# Helical recognition of a polyhydroxyalkanoic acid system protein

The target is the polyhydroxyalkanoic acid system protein (PHA_gran_rgn) from Rosistilla, or possibly one domain of it.

Target sequence: MPKVNSQVTNTLGKEKAKEKLDYMAERMERDYGDKVKNMQRVWEEDTLTISFEAMGFKIKSLLSVSEDVVDVESQLPLAAMPFKGMVQTRMVDTLQKMLS

Starting minibinder sequence: SEEEELEALMKLLLFLAAARMLVAARGASEEEKEEAERRYREKAAELARSFSGRERRELRRGVRKLIRRVRNGEDDD

Computed backbone of the complex, before any changes:
Amino acid sequence: MPKVNSQVTNTLGKEKAKEKLDYMAERMERDYGDKVKNMQRVWEEDTLTISFEAMGFKIKSLLSVSEDVVDVESQLPLAAMPFKGMVQTRMVDTLQKMLS
Amino acid sequence: SEEEELEALMKLLLFLAAARMLVAARGASEEEKEEAERRYREKAAELARSFSGRERRELRRGVRKLIRRVRNGEDDD
Repeated sequence: MPKVNSQVTNTLGKEKAKEKLDYMAERMERDYGDKVKNMQRVWEEDTLTISFEAMGFKIKSLLSVSEDVVDVESQLPLAAMPFKGMVQTRMVDTLQKMLS
Repeated sequence: SEEEELEALMKLLLFLAAARMLVAARGASEEEKEEAERRYREKAAELARSFSGRERRELRRGVRKLIRRVRNGEDDD
């Protein structure tokens, strides 16, 4: 699956950023868990994996939290690549809001 | 707001996952392909209500490219 990479500045430090991202993931599960299949949120150290399946496509994002940045790797269907820029912009905007 | 940004992101991701309907129709009749494309364009129009004029243009361009790629077999492996 093709990957889309983004990076967002983190001014909150690692632990606070992890708290904010976990809250975001909880909201995604609460608000969209019934609209998709197999929505999961898994922490491995400082990396949050959010995944779900919709319409037979698997969508997976890894958010790796550091003291000064959050790195995002999203795995999207190849068909979605014409929208790569829109996805990156929306993802960055969302994360900037949460991490400010 | 954070809530509005997350909602827009999730709607976009779900819209992109819905492109599966186009891929699934690739081996089907021309009529089924056209119906899948019409339905996908309807989903795009619904999503566009949440976007600015620039983003709407980007969305329309992306949908055109996606449909062309699926028809040409350039979308998946």

All structures and binding outcomes described here come from computation rather than experiment.

## Helix 1 against the target's helices

The first design mutates the binder's leucine 6 to tyrosine in helix 1 and glutamate 74 to asparagine in a loop, and is predicted to leave binding about unchanged. Tyr6 keeps leucine's contacts with the target's Met24, Arg27 and Met28, trades Thr94 for Tyr32, and hydrogen bonds to the Met28 backbone. Position 74 is peripheral in either form. The starting sequence remains the reference, the best design so far.

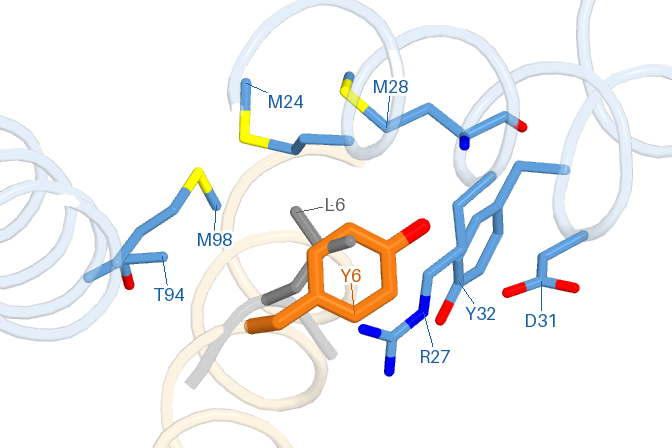
Leucine 6 to tyrosine near the target's Met24, Arg27, Met28 and Tyr32, with the old side chain gray, the new one orange and target residues blue. Dashes in these pictures mark polar contacts in a single prediction; only those that persist from model to model count as bonds in the text.

Mutating leucine 16 to lysine in helix 1 and tyrosine 40 to valine in helix 2 is also expected to have little effect on affinity. Leu16 rests on the target's Ala80 and Phe83, whereas lysine lies along Leu76 and hydrogen bonds to the Gln75 backbone, perhaps an even exchange. Neither residue at position 40 engages the target steadily.

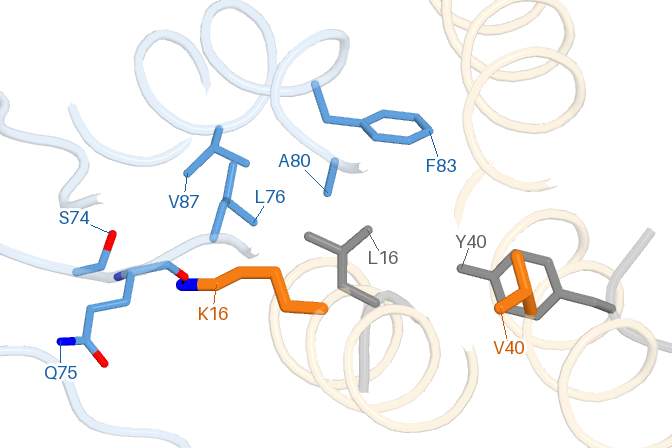
Leucine 16 to lysine and tyrosine 40 to valine, with target residues including Gln75, Leu76, Ala80 and Phe83.

Leucine 6 to glutamine with alanine 19 to methionine, both in helix 1, is predicted to impair binding. Gln6 hydrogen bonds to the target's Arg27 and the Met24 backbone but leaves Thr94, while Met19 reaches Ala79 and Phe83. The methionines around position 6 may prefer the nonpolar bulk of leucine or tyrosine to an amide, although Met19 could also be responsible.

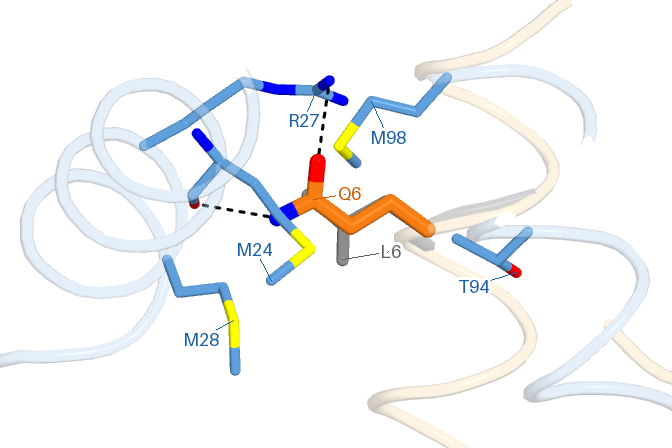
Leucine 6 to glutamine, with the target's Met24, Arg27, Met28, Thr94 and Met98.

The design combining leucine 9 to alanine in helix 1 with leucine 59 to methionine in helix 3 is expected to reduce affinity. Leu9 sits against the target's Arg90 and Met91, but alanine only grazes Arg90 and Thr94. Met59 keeps the target's Phe83 and loses Met86. Both mutations remove nonpolar contact, a plausible cause, and the reference stands.

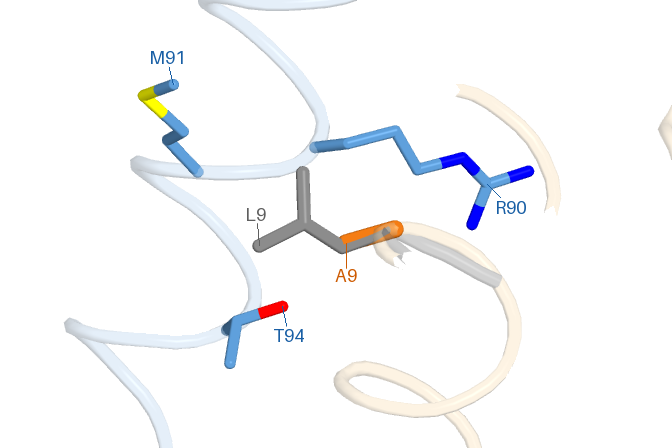
Leucine 9 to alanine, with the target's Arg90, Met91 and Thr94.

## Position 20 and the flanks of helix 1

Arginine 20 to alanine in helix 1, together with phenylalanine 51 to leucine in a loop, is predicted to improve binding. Arg20 lies on the target's Met55, while alanine nestles against Phe57 and Pro77, a nonpolar site that plausibly suits a methyl group. Leu51 keeps the target's Met86 but gives up Arg90. The binder's Leu13 also gains the target's Phe52, and its Ala17 gains Met55. Both mutations pass into the new reference.

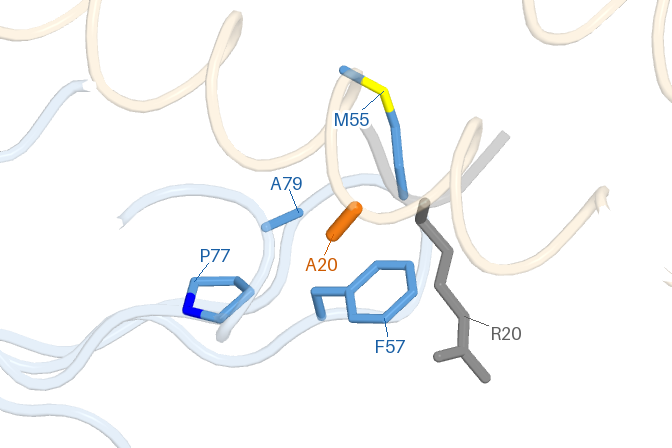
Arginine 20 to alanine, with the target's Met55, Phe57, Pro77 and Ala79.

Returning alanine 20 to arginine, alongside alanine 28 to glycine in a loop, is predicted to diminish binding. Arginine holds the target's Phe57 but loses Pro77, and the binder's Val23 parts from Ala79. Since position 28 makes no lasting contact, this points to Ala20 as a contributor to the previous gain, though glycine could also loosen the binder.

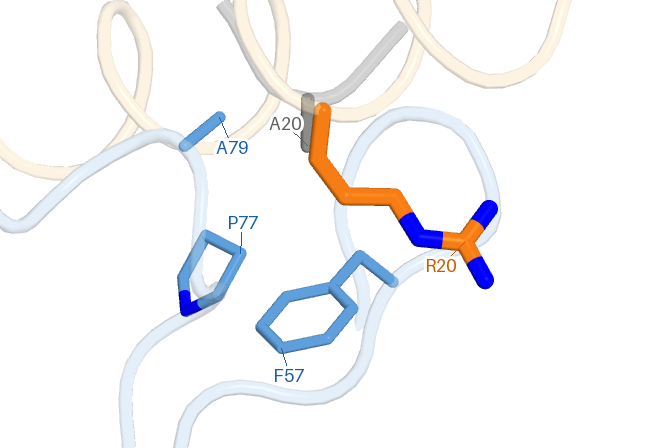
Alanine 20 to arginine, with the target's Phe57, Pro77 and Ala79.

Two helix 1 mutations, glutamate 2 to valine and leucine 14 to serine, are expected to reduce affinity. Val2 touches the target's Lys97 and Met98 as glutamate does, but offers no negative charge near the lysine. Leu14 brushes the target's Val36, Ala54 and Met55, and serine brushes only Met55. The binder's Leu6 also loses Met24, Arg27 and Met98, so the cost may be spread along the helix.

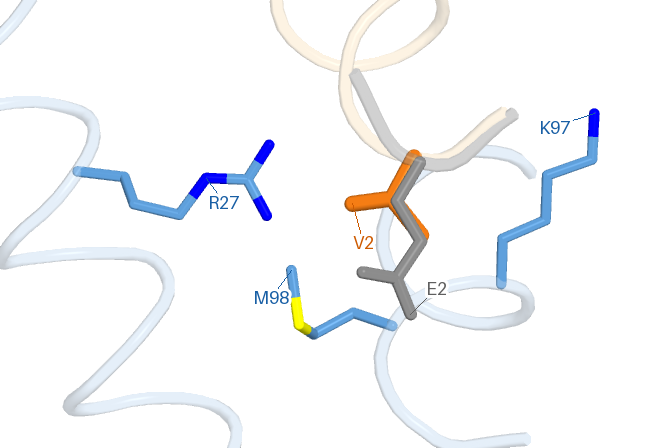
Glutamate 2 to valine, with the target's Arg27, Lys97 and Met98.

With leucine 16 to isoleucine and alanine 20 to glutamate, predicted binding stays about level. Ile16 keeps the target's Ala80 and exchanges Phe83 for Pro77. Glu20 retains both Phe57 and Pro77 and adds Ala79, including a hydrogen bond to its backbone. Position 20 can evidently hold a longer, charged side chain, perhaps when it preserves both of alanine's contacts. The reference is unchanged.

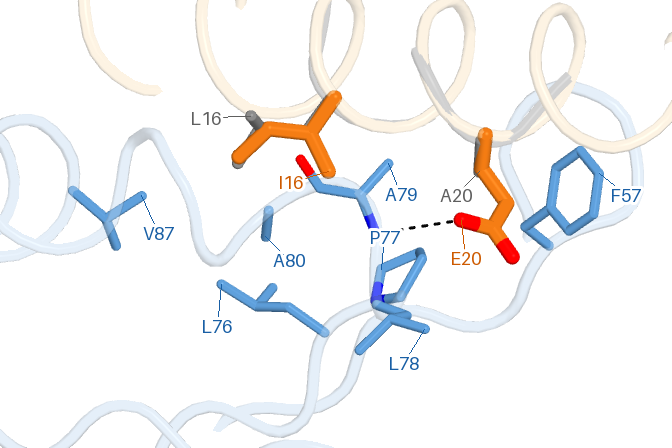
Leucine 16 to isoleucine and alanine 20 to glutamate, with target residues including Phe57, Pro77, Ala79 and Ala80.

Leucine 14 to phenylalanine paired with alanine 20 to valine is predicted to impair binding severely. Phe14 presses on the target's Tyr32, Val36 and Ala54, where leucine makes only light contact, and Val20 swaps Phe57 for Ala79. The binder's Leu6, Ala18 and Glu58 each lose contact with a target methionine. The ring or the branched valine, a poor helix former, may disturb how helix 1 sits.

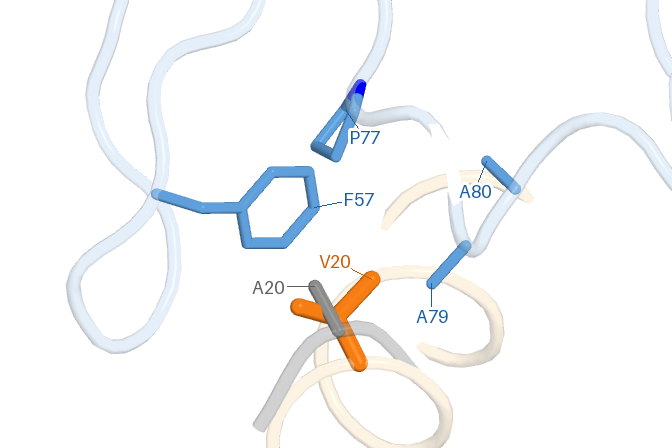
Alanine 20 to valine, with the target's Phe57, Pro77, Ala79 and Ala80.

A large reduction in affinity is expected from glutamate 3 to lysine with leucine 16 to tryptophan, both in helix 1. Lys3 replaces a salt bridge to the target's Arg27 with a meeting of positive charges. Trp16 leaves Phe83, spreads over Leu76, Pro77, Ala80 and Val87, and hydrogen bonds to the Pro77 backbone, while the binder's Leu13 loses Ile59. Either repulsion or a ring too bulky for a site that accepts lysine and isoleucine could be the cause.

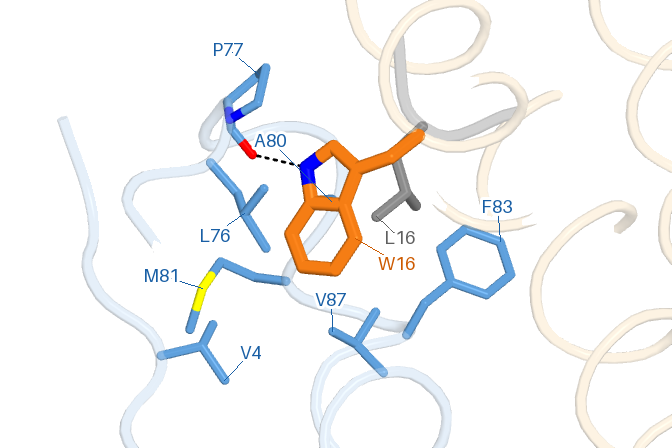
Leucine 16 to tryptophan, with target residues including Leu76, Pro77, Ala80, Phe83 and Val87.

Alanine 18 to isoleucine in helix 1, with lysine 33 to glycine in helix 2, is predicted to diminish binding sharply. In the reference, Ala18 touches the target's Met55 and Lys33 has no stable partner. The mutant cannot be placed reliably on the target, so no new contacts explain the result. Crowding at position 18 and weakening of helix 2 by glycine are both possible.

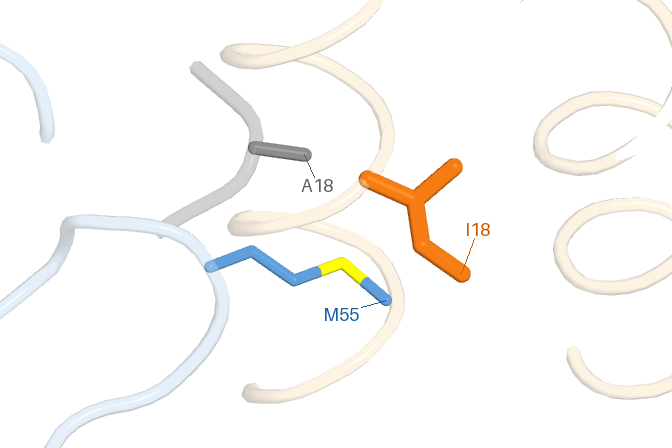
Alanine 18 to isoleucine, with the target's Met55.

## The central patch and its margins

The design with glutamate 5 to tyrosine and leucine 13 to phenylalanine, both in helix 1, is expected to enhance affinity. Tyr5 gives up a salt bridge with the target's Arg90 but removes a negative charge beside Asp93. It lies across Asp93, Thr94 and Lys97, keeping the backbone hydrogen bond to Thr94. Phe13 holds leucine's partners on the target's strands, Phe52 and Ile59, and extends to Leu76 and Met91, apparently filling this hydrophobic patch more fully. The binder's Leu16 gains Leu76 and its Leu59 gains Met86, although Leu6 loses contacts. This design becomes the reference.

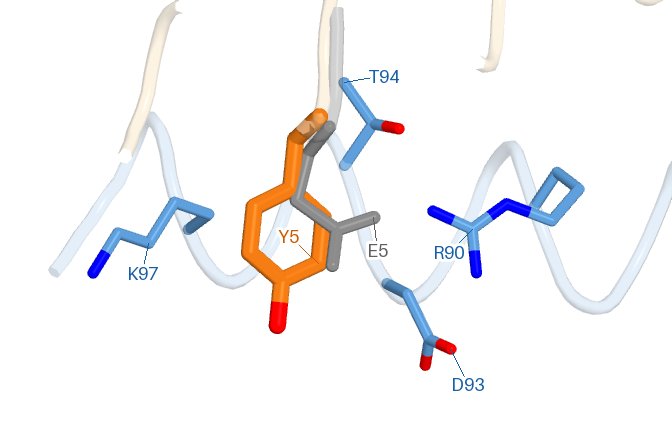
Glutamate 5 to tyrosine, with the target's Arg90, Asp93, Thr94 and Lys97.

Methionine 21 to glutamine in helix 1 and glycine 62 to isoleucine in helix 3 are together predicted to impair binding. Gln21 stays on the target's Met55, though with a more polar group. Ile62 bears on the target's Phe83, which glycine only skims, and the newly gained contacts of the binder's Leu16 and Leu59 disappear. The added bulk may prop the surfaces apart.

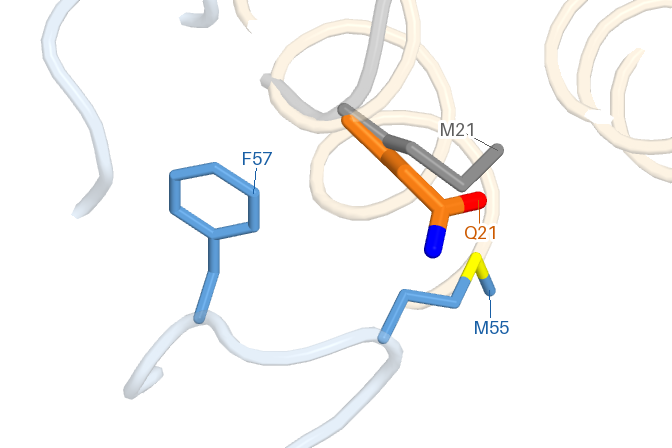
Methionine 21 to glutamine, with the target's Met55 and Phe57.

No appreciable change in affinity is expected from glutamate 3 to aspartate with alanine 24 to glutamate, both in helix 1. Asp3 forms a salt bridge with the target's Arg27, which Glu3 only grazes in this reference, and Glu24 makes fuller contact with Phe57 than alanine does. Such gains at the margins may barely repay the cost of taking charged groups out of water.

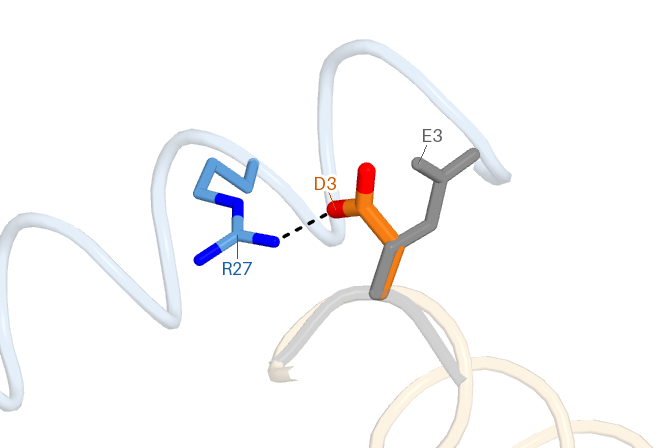
Glutamate 3 to aspartate, with the target's Arg27.

Reverting phenylalanine 13 to leucine, along with glycine 62 to isoleucine, is predicted to diminish binding greatly. Leu13 keeps the target's Phe52 and Ile59 but falls short of Leu76 and Met91. Ile62 again meets Phe83, and the binder's Leu16 and Leu59 again lose Leu76 and Met86. The drop exceeds that of the earlier Ile62 design, which suggests that the ring at position 13 matters.

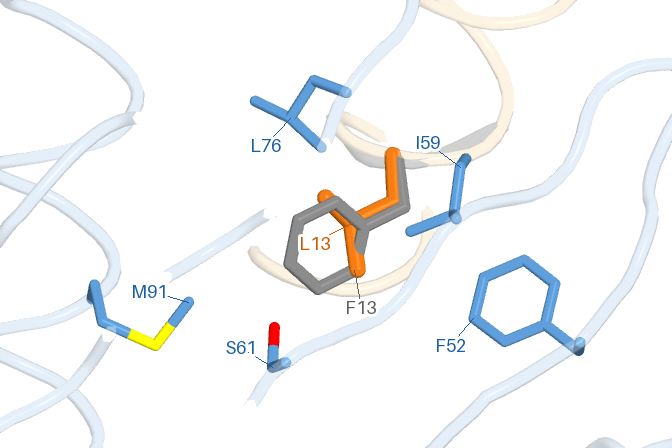
Phenylalanine 13 to leucine, with the target's Phe52, Ile59, Ser61, Leu76 and Met91.

Glutamate 7 to arginine in helix 1, combined with glycine 62 to isoleucine, is expected to reduce affinity. Either residue at position 7 only skirts the target's Tyr32, and Ile62 once more rests on Phe83. Here the binder's Leu16 and Leu59 keep their partners, so the contacts do not explain the decline, but Ile62 is the feature it shares with two other weaker designs.

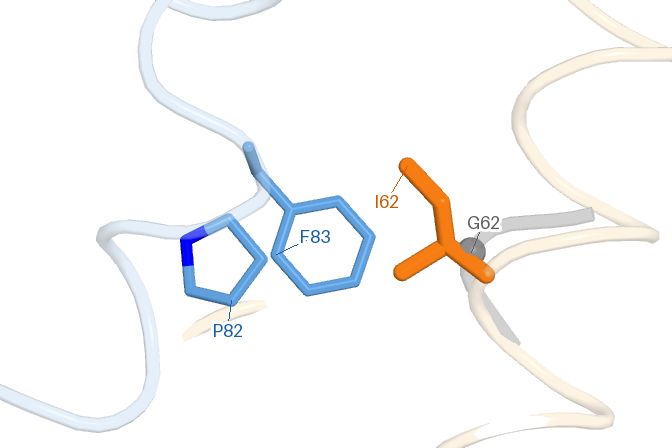
Glycine 62 to isoleucine, with the target's Pro82 and Phe83.

Joining glutamate 3 to aspartate with glutamate 7 to arginine leaves predicted binding essentially the same. Asp3 again pairs with the target's Arg27, Arg7 remains at the fringe of Tyr32, and the binder's Leu6 regains Met24 and Arg27. Arg7 thus appears tolerated, strengthening the inference that Ile62 causes the preceding loss. Neither mutation is carried forward.

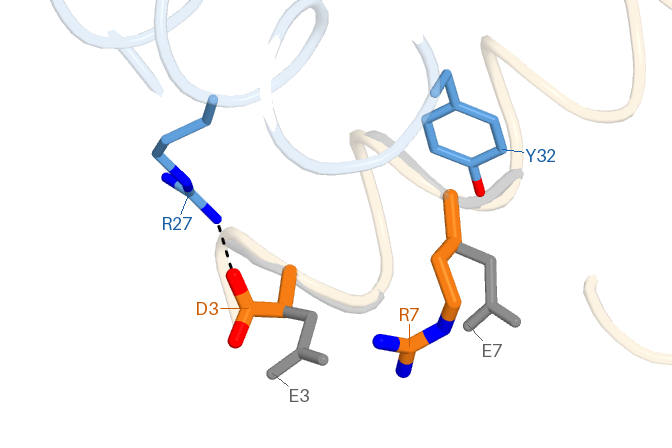
Glutamate 3 to aspartate and glutamate 7 to arginine, with the target's Arg27 and Tyr32.

## The interface as a whole

The best design carries glutamate 5 to tyrosine, leucine 13 to phenylalanine, arginine 20 to alanine and phenylalanine 51 to leucine. It is predicted to improve binding greatly over the start, with a confidently modelled interface.

Final sequence: SEEEYLEALMKLFLFLAAAAMLVAARGASEEEKEEAERRYREKAAELARSLSGRERRELRRGVRKLIRRVRNGEDDD

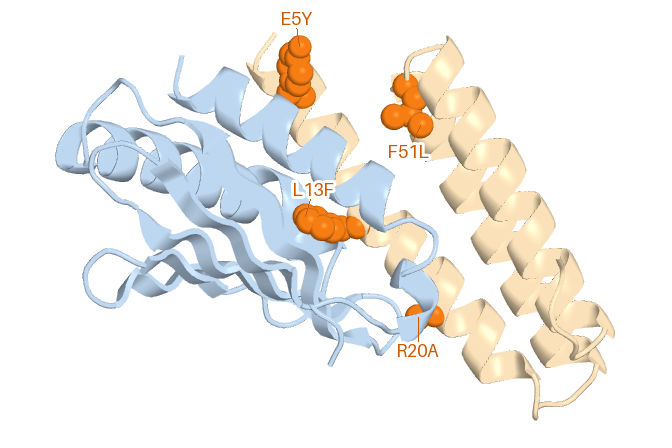
The whole final complex, with the target pale blue, the binder pale orange and the side chains that differ from the start as orange spheres.

The predictions favor a largely hydrophobic face along the binder's helix 1. At its center, position 13 wants an aromatic ring spanning the target's Phe52, Ile59, Leu76 and Met91. Around it, the favored residues are leucine or tyrosine at 6 against Met28, leucine at 9 against Arg90 and Met91, a moderately sized side chain at 16 near Leu76 and Ala80, and alanine, or possibly glutamate, at 20 against Phe57 and Pro77. The binder's Leu51 and Leu59 cover the target's Met86, and its Glu2 and Glu55 pair with Arg27 and Arg90. Tyr5 and Leu51 belong to the favored combination, though their individual contributions are unresolved.

The predictions most consistently disfavor isoleucine at binder position 62, opposite the target's Phe83. With less certainty, since mutations come in pairs, they argue against lysine at 3, glutamine at 6, alanine at 9, serine or phenylalanine at 14, tryptophan at 16, isoleucine at 18, and arginine or valine at 20. Extra salt bridges and hydrogen bonds at the margins bring no clear predicted gain, and the models instead reward a well-filled nonpolar center with uncrowded edges.